The target was a gamma carbonic anhydrase family protein from Candidatus Altarchaeales.

Target sequence: MRQQKIHKTAVILDGAKIIGDVNISENSSVFYNAVLRADRMKIIMGKFSNVQDNCIIHAEHNDVLIGDYVSIGHGAIIHGCKISDKCIIGMGAIIMEGAEIKEDCIIGAGAIVTENKVIPENSLVYGIPTKVIRKLTDDEIEYIKQNALTYVELAKKNKIL

Starting minibinder sequence: GVSPRAQKLVDELERDFKAAKTSQAKRNALIKAYDKAEKLPPREEEQFDKVVRKGNFRPGPYN

Computed backbone of the complex, before any changes:
Amino acid sequence: MRQQKIHKTAVILDGAKIIGDVNISENSSVFYNAVLRADRMKIIMGKFSNVQDNCIIHAEHNDVLIGDYVSIGHGAIIHGCKISDKCIIGMGAIIMEGAEIKEDCIIGAGAIVTENKVIPENSLVYGIPTKVIRKLTDDEIEYIKQNALTYVELAKKNKIL
Amino acid sequence: GVSPRAQKLVDELERDFKAAKTSQAKRNALIKAYDKAEKLPPREEEQFDKVVRKGNFRPGPYN
Repeated sequence: MRQQKIHKTAVILDGAKIIGDVNISENSSVFYNAVLRADRMKIIMGKFSNVQDNCIIHAEHNDVLIGDYVSIGHGAIIHGCKISDKCIIGMGAIIMEGAEIKEDCIIGAGAIVTENKVIPENSLVYGIPTKVIRKLTDDEIEYIKQNALTYVELAKKNKIL
Repeated sequence: GVSPRAQKLVDELERDFKAAKTSQAKRNALIKAYDKAEKLPPREEEQFDKVVRKGNFRPGPYN
């Protein structure tokens, strides 16, 4: 049974497809042509989070849980995994089934987080397969939150256009 | 205080970052420097990490 709960403040832009049991919380957004598909499990997206253009989010064997203040960059693929609060998933990154990204992480563009991998909190991560490069600085952690808030405003502007 | 070995790795990272023309090159420089720092005694590795994180070694853009 498909049971969607999309908060009235959420912004869904043209061409986005939202299929199945998908929850989208306040001030979150789904940008152009992104596909969120919950076949057997559910997709839960926290507050002030964004799924950018052409992203694919698929919940088949595990729920997809996305926290608050998460930015999922253009063309990223998110498959049956958990992304905790205040993370940036770089454009074109792939987060595989069962992976968990702890709070305050930046996953670099094009990185592949392999199945069941756990990325510890405050990590700067890149590569195929991923490698933790270093911990984030305080400025980088603040940037994650500010970036998410920027996308809240950007989504509102794009909705009006 | 920073040990001579930790400072040498910081200096190498600085040169690599200044020479880098792409975000990928910056990321590679960080990976190389941190791989070398892992081989230092824990106190010296911590000295290296502290200097790097206070410096301008951001491989962005992150979006």

All structures and binding changes described here were predicted by computer rather than measured.

The first candidate carried L30M/I31Q in the binder's second helix, where Leu30 grazed target Leu124, Ile133 and Arg134, and Ile31 rested against target Lys131 and Ile133. It scored below the starting design. No reliable binding position emerged, although a polar glutamine may have been a poor partner for Ile133.

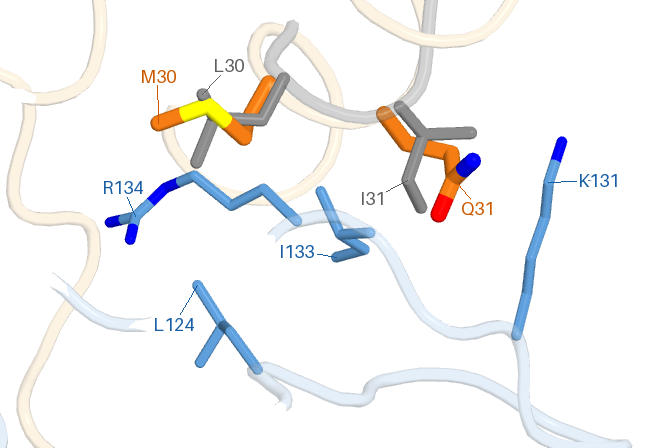
L30M/I31Q, with old side chains gray, new ones orange, and target Leu124, Lys131, Ile133 and Arg134 blue. Only one of the repeated predictions is pictured each time, with dashes for its possible hydrogen bonds; the discussion ignores those that don't recur across predictions.

Y34F/P59V removed the hydroxyl from binder Tyr34, which lay against target Ile133 and Arg134, and replaced a loop proline touching target Leu124. The candidate was predicted to bind more weakly than the start. Its placement was uncertain; losing the rigid proline ring might have loosened the loop.

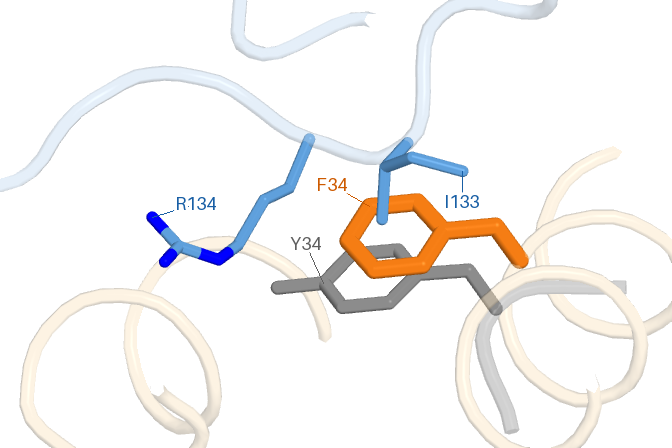
Y34F beside target Ile133 and Arg134.

L30W/I31R put larger side chains at the two helix positions near target Ile133. It came out behind in the prediction, without a dependable pose. Either the bulk or the positive charge introduced near target Lys131 could have been responsible.

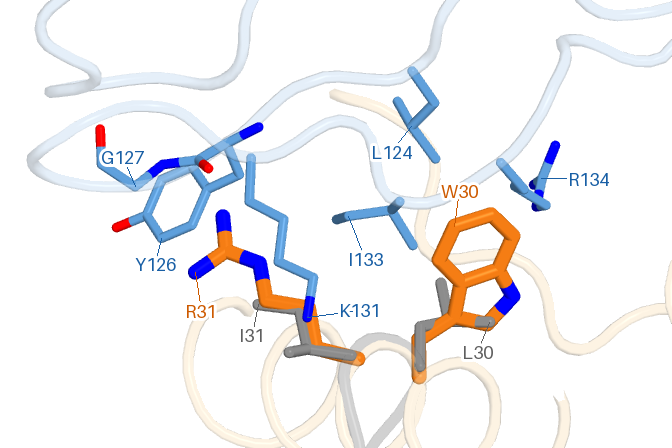
L30W/I31R overlaid on the earlier pose, near target Lys131, Ile133 and Arg134.

I31T/R53W changed binder Ile31 again, along with Arg53 in the third helix, which leaned on target Lys135 and Thr137. A weaker binder was expected, and the complex was too uncertain to show why.

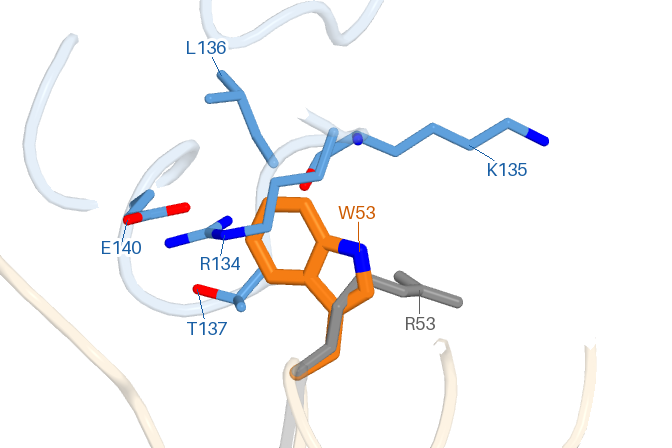
R53W overlaid on the earlier pose, near target Lys135 and Thr137.

In Q24V/Y62K, binder Gln24 had no lasting contact, whereas loop residue Tyr62 touched target Ile106, Leu124 and Tyr143 and hydrogen-bonded to Glu140. This pair scored below the start. It could not be placed reliably, but lysine plausibly covered that largely hydrophobic patch less well than a ring.

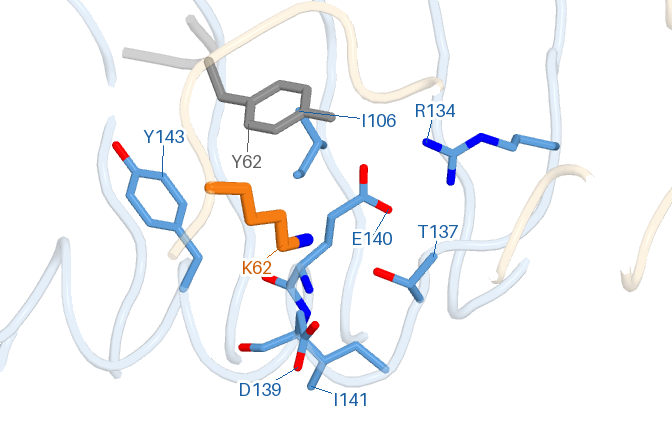
Y62K overlaid on the earlier pose, near target Ile106, Glu140 and Tyr143.

D35E/D49N/R53V altered binder Asp35, which formed a salt bridge with target Lys131, Asp49, which brushed target Arg134, and Arg53, beside target Lys135 and Thr137. The prediction put it behind the start, with no trustworthy contacts to explain the loss.

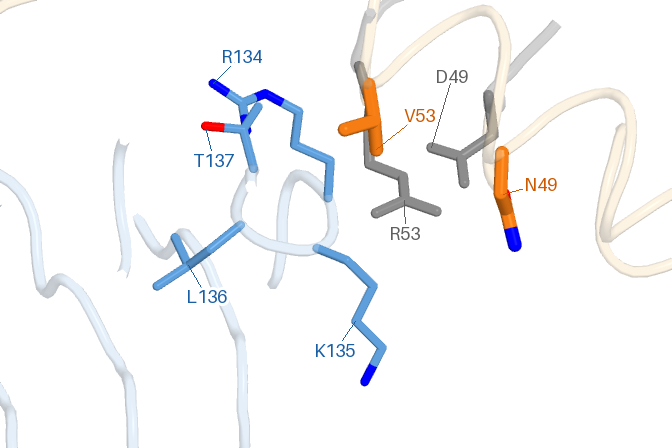
D49N/R53V near target Arg134, Lys135 and Thr137.

D35N/Y62R neutralized the partner of target Lys131 and replaced the ring beside target Ile106 with a charged side chain. Predicted binding was weaker. The pose was unresolved, though giving up either the salt bridge or the aromatic packing could have been costly.

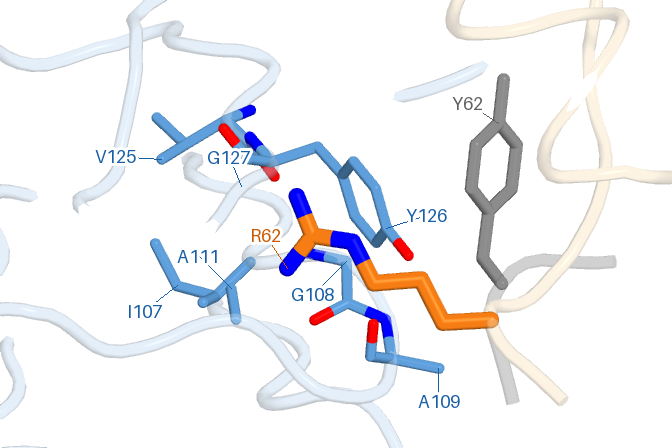
Y62R overlaid on the earlier pose, near target Gly108, Ala109 and Tyr126.

R27F/Y62W replaced binder Arg27, a second-helix residue touching only target Tyr126, and enlarged the ring facing target Ile106 and Tyr143. It came out ahead in the prediction and became the current lead. Phe27 reached target Gly108, Leu124, Tyr126 and Ile133. Trp62 gave up the hydrogen bond to target Glu140 but added contact with Ile88 and a backbone hydrogen bond to Met91, while binder Asn63 now met target Gln52. Broader hydrophobic coverage probably helped, though neither mutation was tested alone.

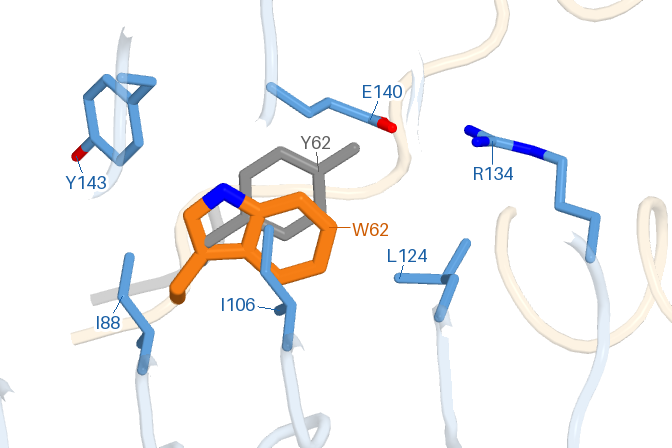
Y62W among target Ile88, Ile106, Leu124 and Tyr143.

Q24H/V51T/N63Q was built on that lead, in which Gln24 touched target Tyr126, Val51 had no regular partner, and Asn63 lay against target Gln52. Predicted to bind more tightly, it took over as the current lead. His24 added a hydrogen bond to target Tyr126 and Gln63 made one to target Asn147, while Thr51 stayed clear. These polar contacts at the edges of the interface may explain the gain.

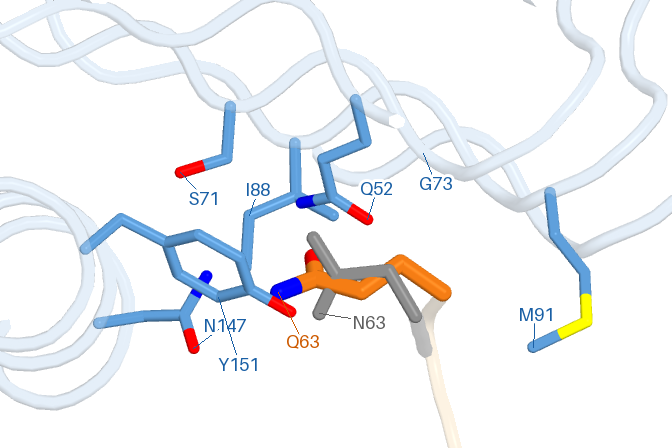
N63Q with target Gln52, Asn147 and Tyr151.

D49N/Q63P changed the aspartate skimming target Arg134 and the glutamine bonded to target Asn147. It scored far below the current lead. Asn49 made no consistent contact, Pro63 only grazed target Tyr143, and binder Arg53 left target Thr137. Proline's side chain cannot hydrogen-bond, which likely contributed.

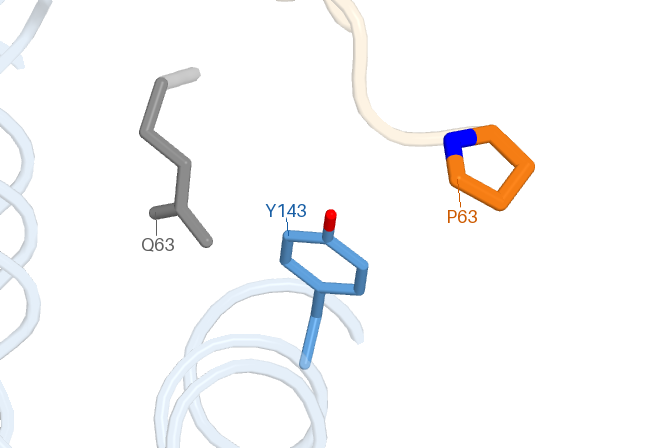
Q63P near target Tyr143, with the old binder overlaid on the new pose.

R58L/W62I altered two loop residues. Arg58 had hydrogen-bonded to target Thr137, paired with Asp139 and touched Glu140, while Trp62 spanned target Ile88, Ile106, Leu124, Glu140 and Tyr143. The candidate was expected to be a weaker binder than the current lead. Leu58 turned toward target Ile106 and Leu124, and binder Pro59 lost its hold on Leu124. Ile62 made a backbone hydrogen bond with target Met91 but packed only against Ile106, suggesting that it was too small to stand in for tryptophan.

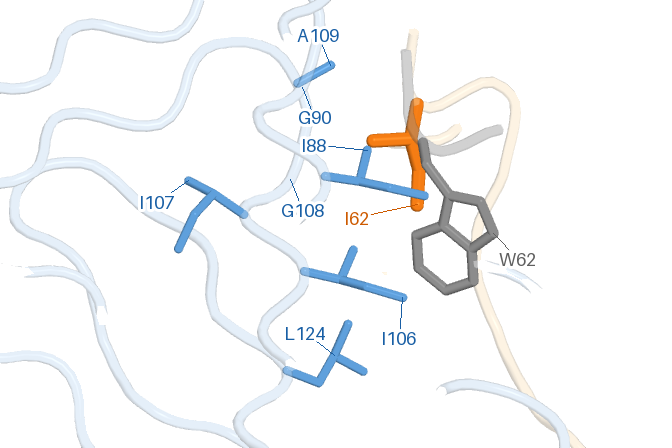
W62I near target Ile88, Ile106 and Leu124.

R58T/P61G replaced the same arginine beside target Asp139 and Glu140, together with binder Pro61, which had no persistent contact. It came out far ahead in the prediction and became the current lead. Thr58 hydrogen-bonded to target Glu140 and Gly61 lightly touched target Met91 and Ala109, although Trp62 lost contact with target Leu124. A short polar side chain and a flexible glycine may together have let the loop settle more comfortably.

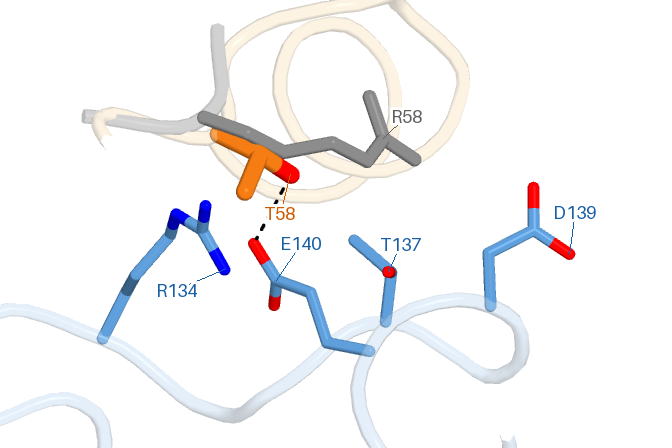
R58T beside target Thr137, Asp139 and Glu140.

F27R/I31L restored arginine where Phe27 bridged target Gly108, Leu124, Tyr126 and Ile133, and reshaped the side chain against target Lys131 and Ile133. Much weaker binding was predicted. Arg27 retained only Tyr126, and Leu31 only Ile133. Binder His24 and Pro59 lost their partners, while Pro59 and Trp62 picked up target Tyr126 and binder Leu30 settled onto Ile133. These new contacts apparently could not make up for the lost packing.

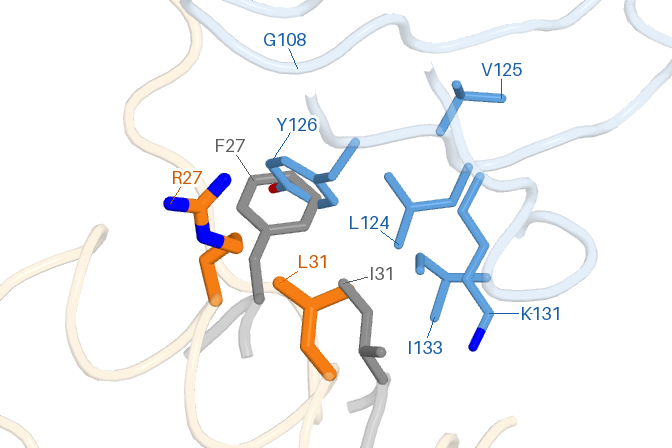
F27R/I31L with target Leu124, Tyr126, Lys131 and Ile133.

D49E/T58R lengthened the acidic side chain near target Arg134 and reverted the threonine bonded to target Glu140. The candidate fell far behind the current lead in the prediction. Glu49 found no stable partner, and Arg58 regained its salt bridge to target Asp139 but lacked the Glu140 hydrogen bond. That bond may have been the more valuable interaction, though the change at 49 could also have mattered.

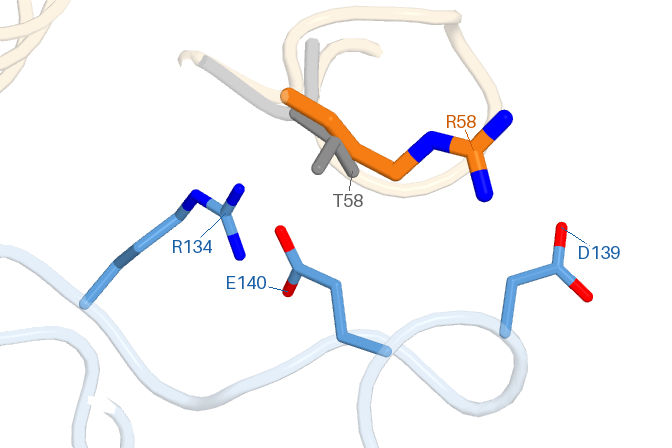
T58R beside target Arg134, Asp139 and Glu140.

L30W/Y34N enlarged binder Leu30, in slight contact with target Leu124, Ile133 and Arg134, and removed the ring resting on the latter two. It scored far below the current lead and had no credible pose. Crowding at 30 and lost packing at 34 were both possible causes.

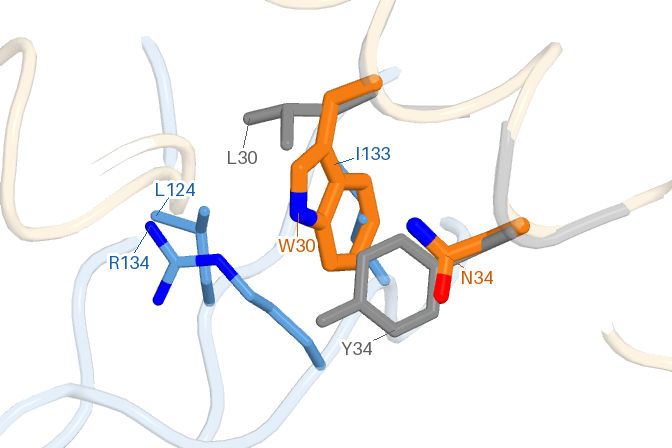
L30W/Y34N overlaid on the earlier pose, near target Leu124, Ile133 and Arg134.

L30Y/G61M placed another aromatic at that lightly touching leucine and added a side chain where glycine approached target Met91 and Ala109. This was expected to be a much weaker binder. Its contacts could not be established, but one or both sites may have lacked room.

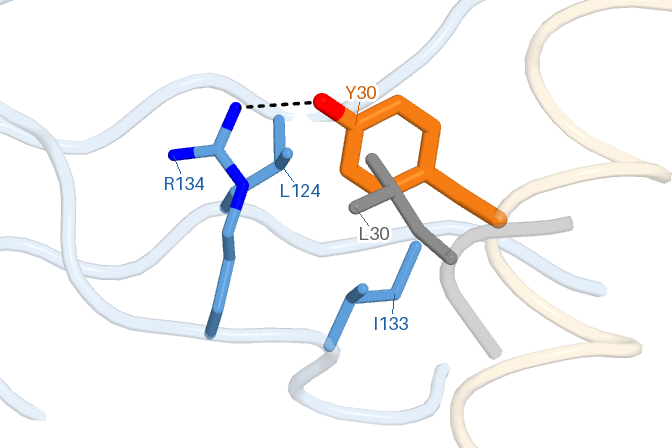
L30Y near target Leu124, Ile133 and Arg134.

I31V/P59I shortened the isoleucine against target Lys131 and Ile133 and replaced the proline on target Leu124. The prediction left it far behind the current lead. Val31 kept only Ile133, Ile59 merely brushed target Glu140, and binder Thr58 lost its hydrogen bond. Reduced packing and a shifted loop seemingly outweighed a new salt bridge from binder Glu38 to target Lys131.

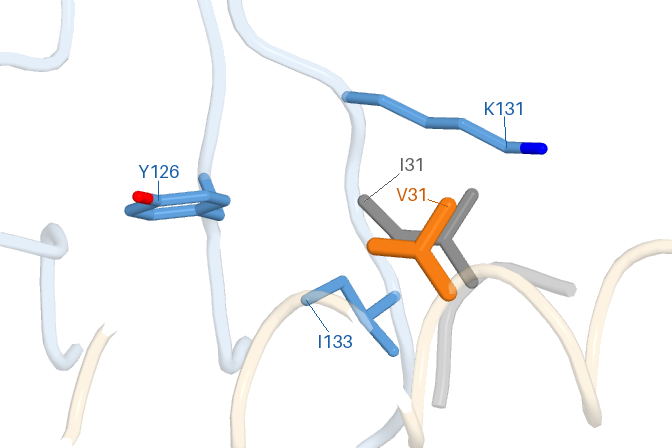
I31V with target Tyr126, Lys131 and Ile133.

The best design overall carried Q24H/R27F/V51T/R58T/P61G/Y62W/N63Q. It was predicted to bind far more tightly than the start, with a confidently modelled interface.

Final sequence: GVSPRAQKLVDELERDFKAAKTSHAKFNALIKAYDKAEKLPPREEEQFDKTVRKGNFTPGGWQ

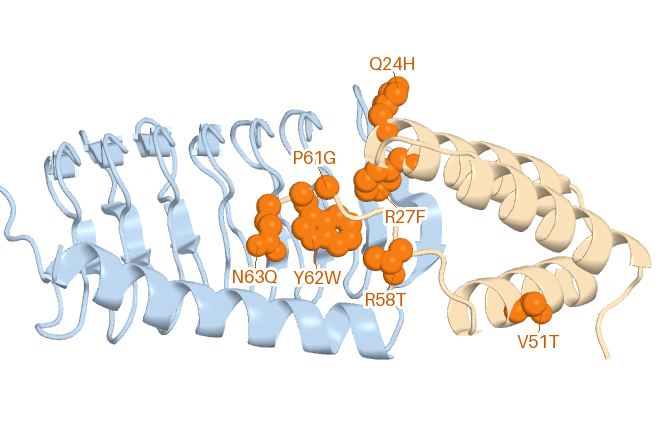
The final complex, with the target pale blue, the binder pale orange and the mutated side chains as orange spheres.

The predictions favored large aromatic side chains at two binder positions: Phe27 over target Leu124, Tyr126 and Ile133, and Trp62 over target Ile88, Ile106 and Tyr143. Binder Ile31, Tyr34, Asp35 and Arg53 were retained along the target stretch from Lys131 to Thr137, supplying packing and a salt bridge, and the backbone of binder Phe57 bonded to target Arg134. Hydrogen-bonding side chains were preferred around this core, with His24 meeting target Tyr126, Thr58 meeting target Glu140, and Gln63 ending up on target Tyr143. The best-scoring loop had proline at 59 and glycine at 61.

Because mutations always came in groups, each single-position preference remains an inference. With that caution, the predictions argued against bulkier residues at 30, replacing Ile31 or Pro59, a charged or smaller aliphatic side chain at 62, proline at 63, and a return to arginine at 27 or 58.